The target was adenylate kinase and related kinase, from Paenibacillus, possibly one domain of it: MITQFIQDMYEQLERELPEQAGIQLSADLHNIRLQDMAVRLHHVEMAHKERLALLGCYALVLLSLRIHDQLPTDPATAGRSVLDGDFIMSFYLQFALRHGFIDLIAELAPVIKQVQLKRAEQKLADEANIHKQTIKFIAKRYKKLYPLTQTFKQVTYDVV
The binder was a 70-residue minibinder built from three helices, and this was the starting design: MTLEEYIKIRKEGFKETAKELKEANKEYKDLGLYADFAEDLKERAEKYNLINYKPYREFLEELFKIAEEI

Structure prediction before any mutation:
């Protein structure tokens, strides 16, 4: 369920990726932060389409930061990887705008900048701050599902 | 594919994003999102010594020019 949801999100990103990008998104179905965010998105009242889009935004930010953090040592390919990371961040902005998440862009911009500045200074950059800020965003924008909705199966058995 | 060819391909995508950000930023009263994005690209280009590569410099100049065209 969660793995299929993450896979569906990557398929949506691939469908919306500009033709001229020439980038293959590397799906990381087992990324711990991505898995955690996918679970959290199912504990709030959201349309499924919004869950896919918000997870997509988060995944693109993580991917961009990861590409910049893991540059090849070969100088001839490092420049391309820098551009790939920058393009993924550009696509995040585009994707977020198209899916009604400009408020997410505003919410994450300061913490993304902070991470980028620390990396430019060769300090450890902590993606956890982006994760925390995204959780705060979700809590501000959406209502939580109550635990009793998770006992739906138990209610069904009682009626029989 | 050479780095110059790669920059050319990426430039078209960045310009498309810039246009969408200009339209969206009218509601949010700033070019700041786009200008901040362009400045981030410049900072990374300086860190990785791409700013001294003419095709990359010209690419950045186009991005900053778009930010000024309001």
């Amino acid at each position: 369920m969660i793995t299929q949801f993450i896979q569906d999100m990557y398929e949506q990103l691939e469908r919306e990726l500009p033709e001229q990008a020439g980038i293959q998104l590397s799906a990381d179905l087992h990324n711990i932060r991505l898995q955690d965010m996918a679970v959290r998105l199912h504990h709030v009242e959201m349309a499924h389409k919004e869950r896919l889009a918000l997870l997509g935004c988060y995944a693109l930010v993580l991917l961009s930061l990861r590409i910049h953090d893991q540059l090849p040592t070969d100088p001839a390919t490092a420049g391309r990887s820098v551009l790939d990371g920058d393009f993924i961040m550009s696509f995040y902005l585009q994707f977020a705008l198209r899916h009604g998440f400009i408020d997410l862009i505003a919410e994450l911009a300061p913490v993304i900048k902070q991470v980028q500045l620390k990396r430019a200074e060769q300090k450890l950059a902590d993606e956890a701050n982006i994760h925390k800020q995204t959780i705060k965003f979700i809590a501000k924008r959406y209502k939580k599902l109550y635990p009793l909705t998770q006992t739906f199966k138990q209610v069904t058995y009682d009626v029989v | 594919m050479t780095l110059e060819e790669y920059i050319k391909i990426r430039k078209e995508g960045f310009k498309e994003t810039a246009k969408e950000l200009k339209e969206a930023n009218k509601e949010y009263k700033d070019l700041g999102l786009y200008a901040d994005f362009a400045e981030d690209l410049k900072e990374r280009a300086e860190k990785y010594n791409l700013i001294n590569y003419k095709p990359y410099r010209e690419f950045l100049e186009e991005l900053f020019k778009i930010a000024e065209e309001i």

The site was mostly helical. Its greasy part included L83, F87, L93, L97, I102 and I105, and its charged residues included R80, D84, D86, R98 and K113. The binder's helices 1 and 2 made most of the contacts. Structures and outcomes alike were computed from modelled interfaces, not measured. Each variant was compared with the best design so far, which I'll call the baseline.

The first variant carried F37Y, L50F and F59Y. On the binder, F37 in helix 2 lay against target S90 and L93, L50 in a loop met G79 and V82, and F59 in helix 3 only grazed L83. Quick pass on the trio: it seemed to hurt predicted binding, badly. The model gave no trustworthy pose, so the new contacts are unknown. F37Y may have put a polar hydroxyl near greasy L93, but the three changes can't be separated. The baseline stayed.

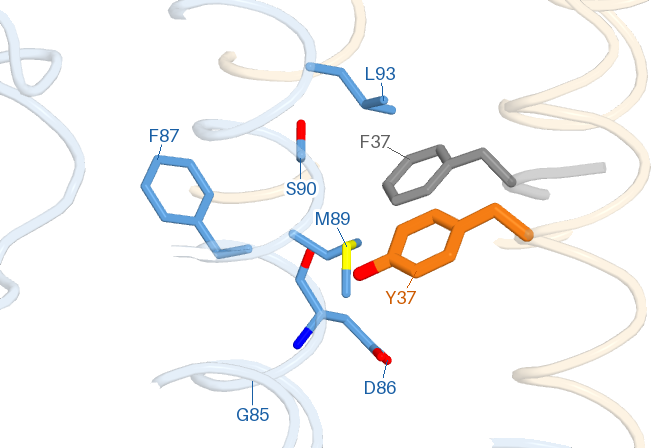
Binder change F37Y laid onto the earlier design's pose, with the old side chain gray, the new one orange, and target residues including S90 and L93 blue. These views use one predicted model apiece and draw its polar contacts as dashes; the text follows the consensus of the predictions, so the two can differ.

Next came M1Q and L21D. M1, in the loop before helix 1, used its backbone to hydrogen-bond target R80, while L21 in helix 1 packed against L97. With both in place, predicted binding fell a long way. Again there was no reliable pose. A likely reason is that L21D set a charge against a greasy leucine, though M1Q may have contributed. The baseline held.

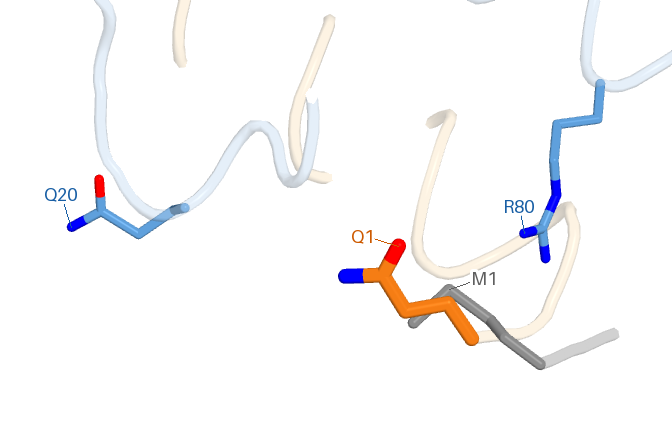
Binder change M1Q, shown with target residues Q20 and R80.

Then I9E and E39K, a charge added and a charge reversed. I9 in helix 1 only brushed target Q20 and A21, and E39 in helix 2 had no steady partner. QC pass on I9E plus E39K, predicted affinity flag: flat. E9 still only brushed Q20 and A21, and K39 still touched nothing steadily. With so little contact at either position, there was probably little to lose. Neither change was carried forward.

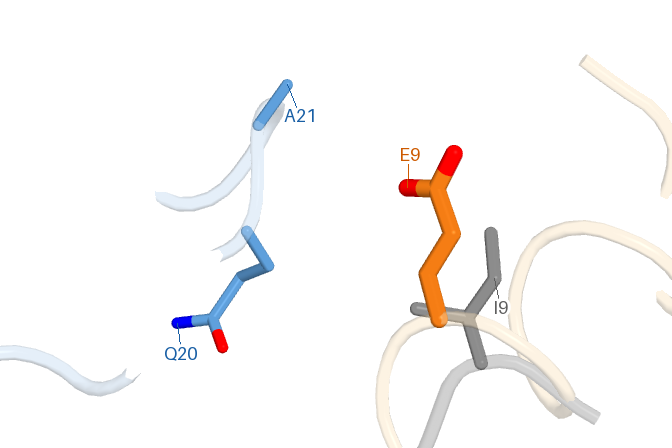
Binder change I9E, shown with target residues Q20 and A21.

The next variant paired Y6D with F59H. Y6 in helix 1 packed on target R80, L83 and D84 and hydrogen-bonded D84; F59 grazed L83. Quick pass on this pair: it seemed to hurt predicted binding severely. No dependable pose came back. An acid at position 6 would probably have been repelled by D84, but F59H came along too, so the blame stays shared. The baseline was unchanged.

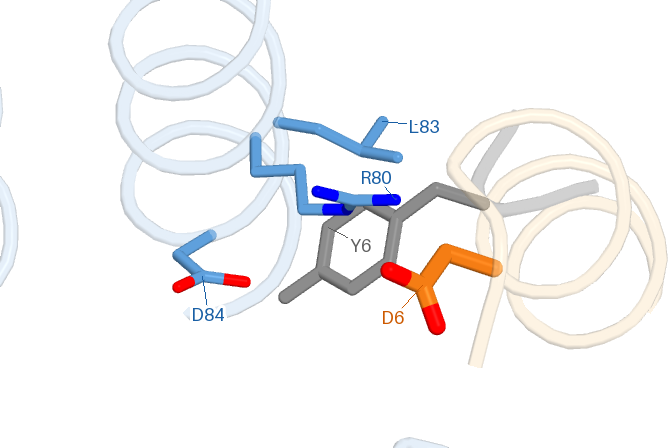
Binder change Y6D, shown with target residues R80, L83 and D84.

M1W, E20R and D40L followed. M1 still offered its backbone hydrogen bond to R80. E20 in helix 1 hydrogen-bonded and packed on target Q94 and formed a salt bridge with R98. D40 in helix 2 had a salt bridge with K113. With the three in place, predicted binding fell, clearly though less drastically than in the earlier losses. The pose was unreliable. E20R probably set positive against positive at R98, and D40L gave up a charge that suited K113. The baseline stayed.

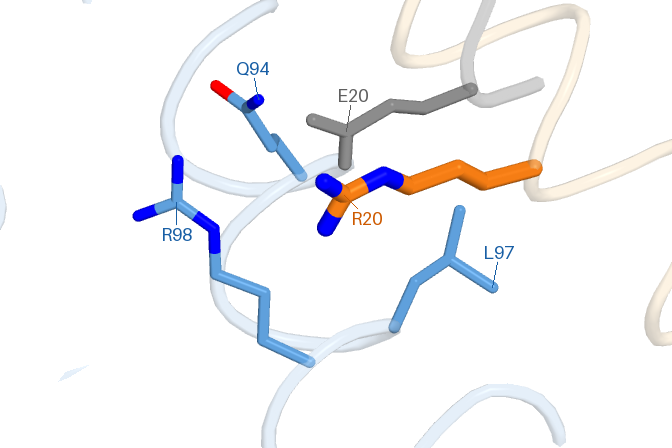
Binder change E20R, shown with target residues Q94, L97 and R98.

Now Y6I, N25D and A35K. Y6 had the contacts I described, including the hydrogen bond to D84. N25 in helix 1 and A35 in helix 2 had no steady target contact. QC pass on this trio, predicted affinity flag: up, by a large margin. Yet I6 kept only R80, and D40 lost its salt bridge with K113. Elsewhere, E16 gained a hydrogen bond to Q94, T17 gained one to the backbone of S90, and L33 reached I102. Those gains may have helped, but the contacts don't show which change earned the result. All three were carried into the new baseline.

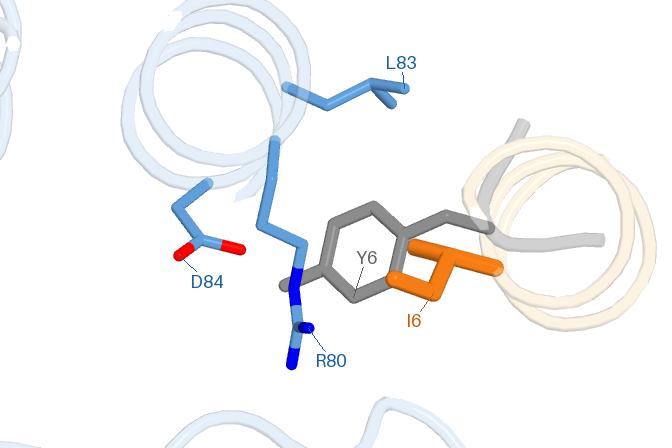
Binder change Y6I, shown with target residues R80, L83 and D84.

On that baseline came E20R, A24I and Y48L. E20 still held Q94 and R98, A24 in helix 1 grazed L97 and I102, and Y48 in helix 2 packed on L71 and V82. Quick pass on the three: they seemed to hurt predicted binding heavily. I24 did pack on L97 and I102, and R20 hydrogen-bonded Q94 and packed on L97. But L48 kept only V82, and the salt bridges from E20 and E16 to R98 were gone. Losing negative charge beside R98 is a plausible cause, not an isolated one. The baseline held.

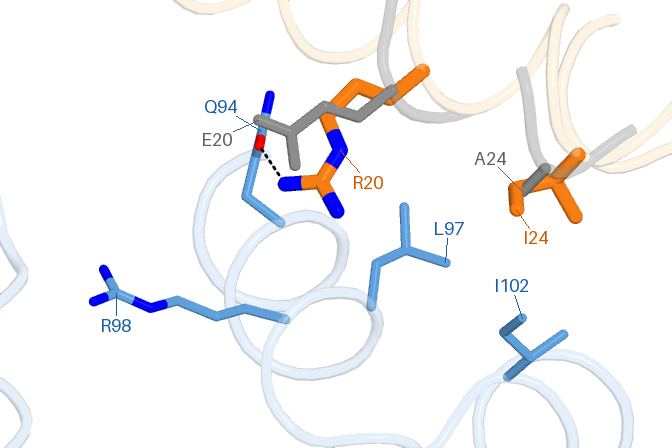
Binder changes E20R and A24I, shown with target residues Q94, L97, R98 and I102.

The next variant put the tyrosine back: I6Y, with D40E. I6 packed on R80, and D40 now merely grazed Q116. With both in place, predicted binding dropped sharply. Y6 regained L83, D84 and its hydrogen bond, while E40 grazed K113 and Q116. Meanwhile E16 lost its hydrogen bond to Q94 and E43 its salt bridge with K113. Those losses may have outweighed the tyrosine's gains. The result favored isoleucine at 6, with D40E as a complication. The baseline kept I6 and D40.

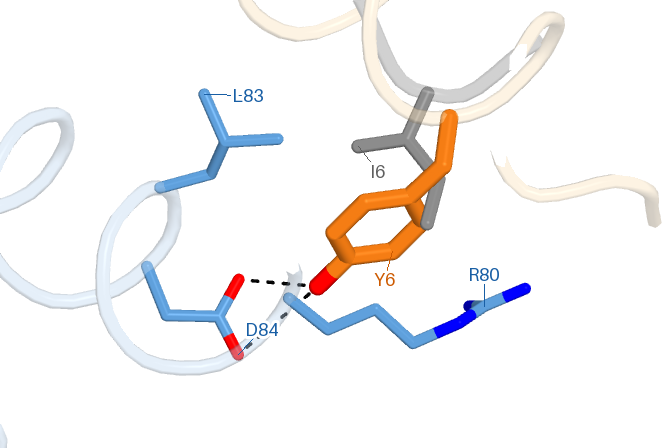
Binder change I6Y, shown with target residues R80, L83 and D84.

R10W, T17V and R44L went in together. R10 in helix 1 hydrogen-bonded the backbone of A21, packed on A21, I23 and F87, and bridged D84, despite R80 nearby. T17 hydrogen-bonded S90 and its backbone. R44 in helix 2 packed on H68 and V82 and bridged D86. QC pass on all three, predicted affinity flag: down, and far down. No usable pose emerged. The likeliest reason is that the variant removed two positive charges facing target acids. The baseline stayed.

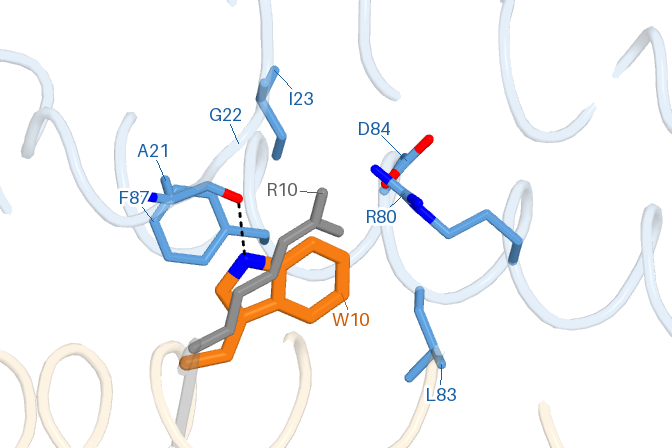
Binder change R10W, shown with target residues including A21, I23, R80, D84 and F87.

Then two charge reversals, E12K in helix 1 and E68K in helix 3, neither position with a steady target contact. Quick pass on the pair: it seemed to help predicted binding, by a plain step. K12 and K68 still touched nothing steadily. R10 and L50 gained contact with L83, while F14 lost L83 and E16 its hydrogen bond to Q94. That mixed exchange doesn't explain the gain. Both lysines were carried forward.

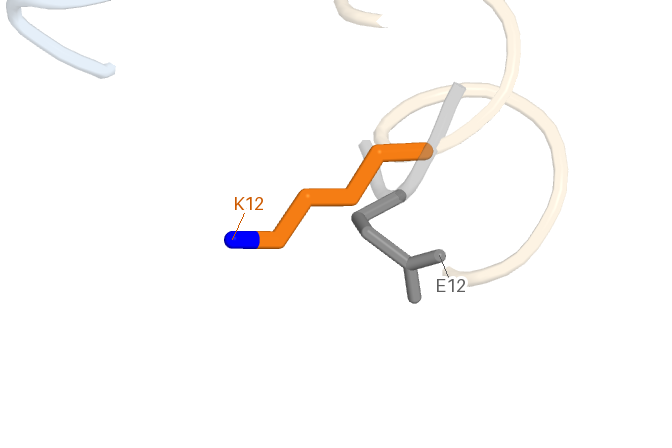
Binder change E12K, where no target residue was close enough to be drawn.

R10N, L41G and K47R came next. R10 now touched L83 as well as I23 and F87, and kept its bridge to D84. L41 in helix 2 packed on D86, and K47, also in helix 2, grazed A120. With these in place, predicted binding fell steeply. N10 held only F87, including a hydrogen bond to its backbone; G41 lost steady contact; R47 grazed R119 and A120. Uncharged asparagine could not replace the salt bridge with D84, a likely part of the loss. The baseline held.

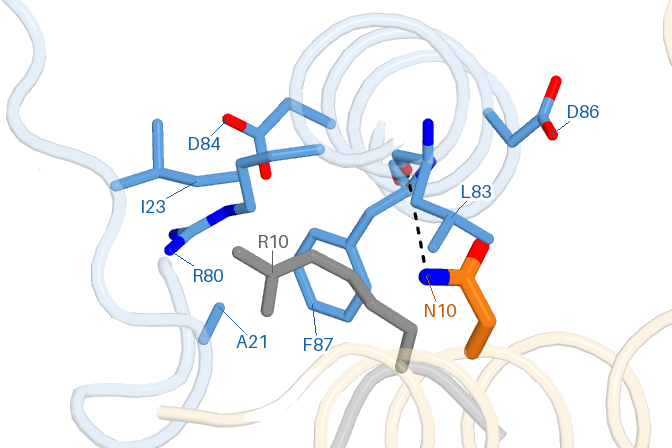
Binder change R10N, shown with target residues including A21, I23, D84 and F87.

The same arginine was then changed more gently, in K8E, R10K and E43I. K8 in helix 1 had no steady contact, and E43 in helix 2 bridged K113. QC pass on the trio, predicted affinity flag: flat. K10 kept the hydrogen bond to A21's backbone and the bridge to D84, though it lost I23. I43 touched nothing steadily, but D36 picked up a bridge to K113. Keeping a positive charge at 10 probably helped hold the level. The baseline was not replaced.

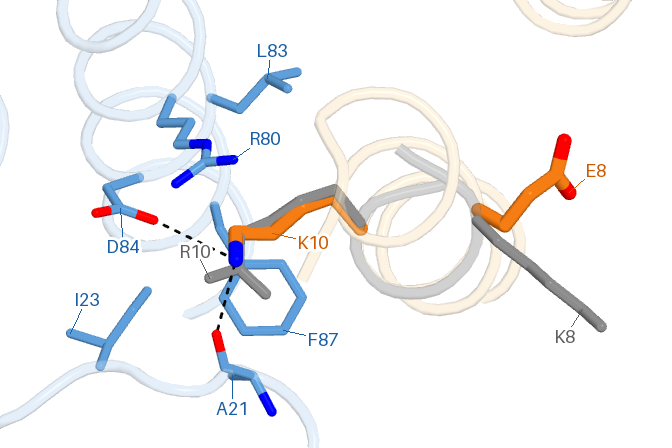
Binder changes R10K and K8E, shown with target residues including A21, L83, D84 and F87.

Next, E16D, L33K and D40Q. E16 in helix 1 grazed Q94, L33 in helix 2 packed on I102, and D40 grazed Q116. Quick pass on these: they seemed to hurt predicted binding badly. The pose could not be trusted. Charged lysine probably suited greasy I102 poorly, but the other two changes cloud that reading. The baseline stayed.

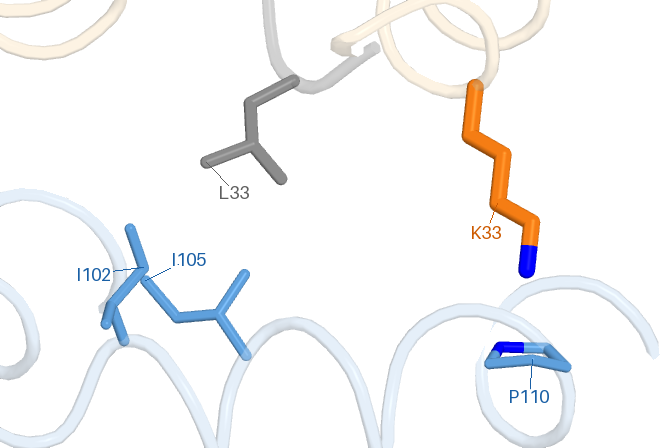
Binder change L33K laid onto the earlier design's pose, shown with target residues I102, I105 and P110.

E16L, E20Q and L33V revisited that stretch. E16 still grazed Q94, E20 hydrogen-bonded Q94 and bridged R98, and L33 lay on I102. With all three in place, predicted binding sank far below the baseline. L16 grazed Q94, V33 moved to I105, and Q20 only grazed Q94 and L97. Neutral glutamine could not bridge R98, which may explain part of the drop. The baseline held.

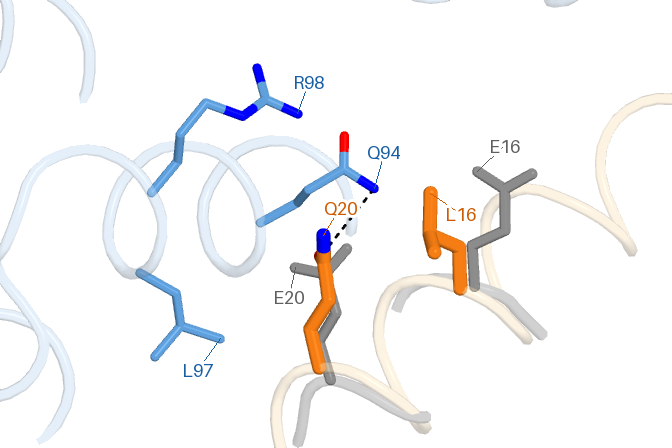
Binder changes E20Q and E16L, shown with target residues Q94, L97 and R98.

I9F and Y48Q followed. I9 brushed Q20 and A21; Y48 packed on L71 and V82. QC pass on both, predicted affinity flag: down by a wide margin. F9 actually gained contact, packing on P18, Q20 and A21, but Q48 left L71 and V82 for A120. Polar glutamine was probably a poor match for that greasy pair, though I9F was not tested alone. The baseline stayed.

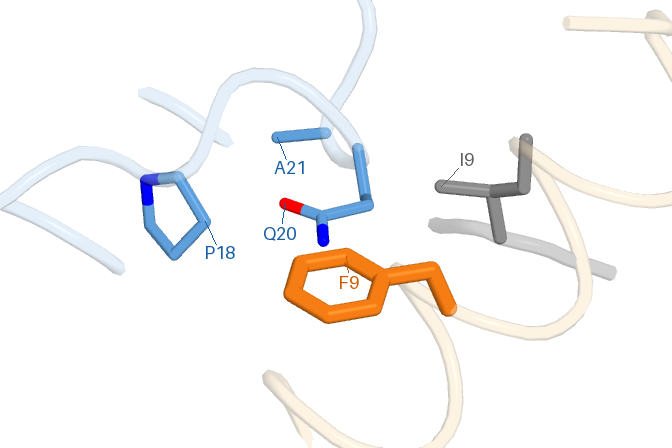
Binder change I9F, shown with target residues P18, Q20 and A21.

Then E20K and Y48E. E20 had its hydrogen bond to Q94 and bridge to R98, and Y48 its packing on L71 and V82. Quick pass on the two: they seemed to hurt predicted binding strongly. E48 still packed on L71 and V82, but K20 only grazed Q94 and L97. Lysine probably met R98 as like against like. The baseline survived.

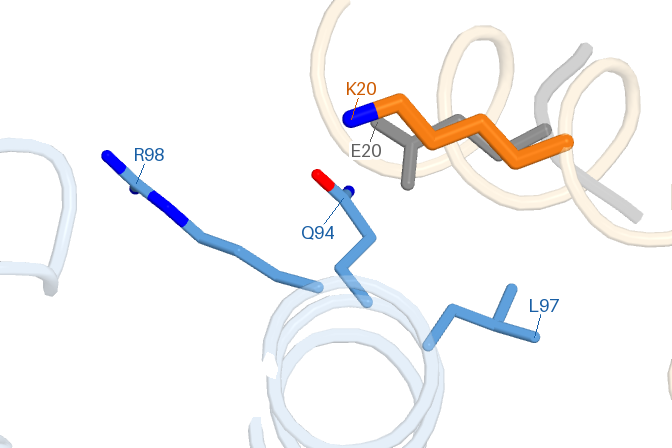
Binder change E20K, shown with target residues Q94, L97 and R98.

That left the overall best as the baseline carrying Y6I, N25D, A35K, E12K and E68K, predicted to be far better than the start: MTLEEIIKIRKKGFKETAKELKEADKEYKDLGLYKDFAEDLKERAEKYNLINYKPYREFLEELFKIAKEI

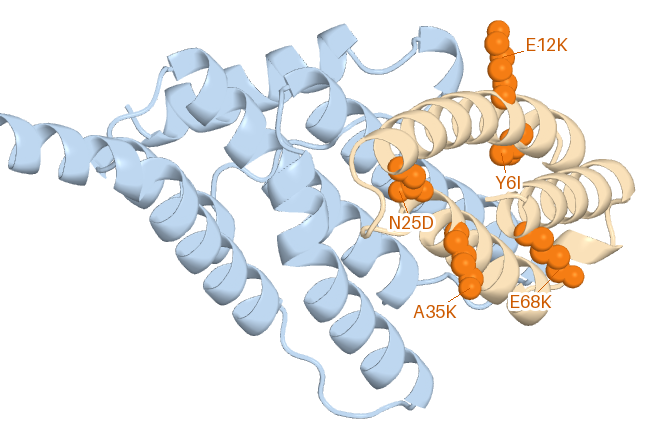
The whole final complex, target pale blue and binder pale orange, with the side chains that differ from the start as orange spheres.

So what did this target want from a binder? The predictions favored a positive side chain at 10, facing D84: lysine held level in its group, while the tryptophan and asparagine variants fell. They favored glutamate at 20, facing Q94 and R98; arginine, lysine and glutamine all appeared in losing groups. R44, facing D86, also looked worth keeping.

For the greasy surfaces, they favored keeping L21 near L93 and L97, L33 near I102, F37 beside L93, and Y48 on L71 and V82. At position 6, isoleucine on R80 was favored over tyrosine or aspartate, even though tyrosine made more contacts. The lysines at 12, 35 and 68 and the aspartate at 25 were worth keeping too, without a contact to explain them.

The things to avoid were positive charge beside R98, the loss of positive charge facing D84, and charged or polar swaps in the greasy patches. Nearly all of these lessons came from grouped changes, so they are leanings to test one at a time.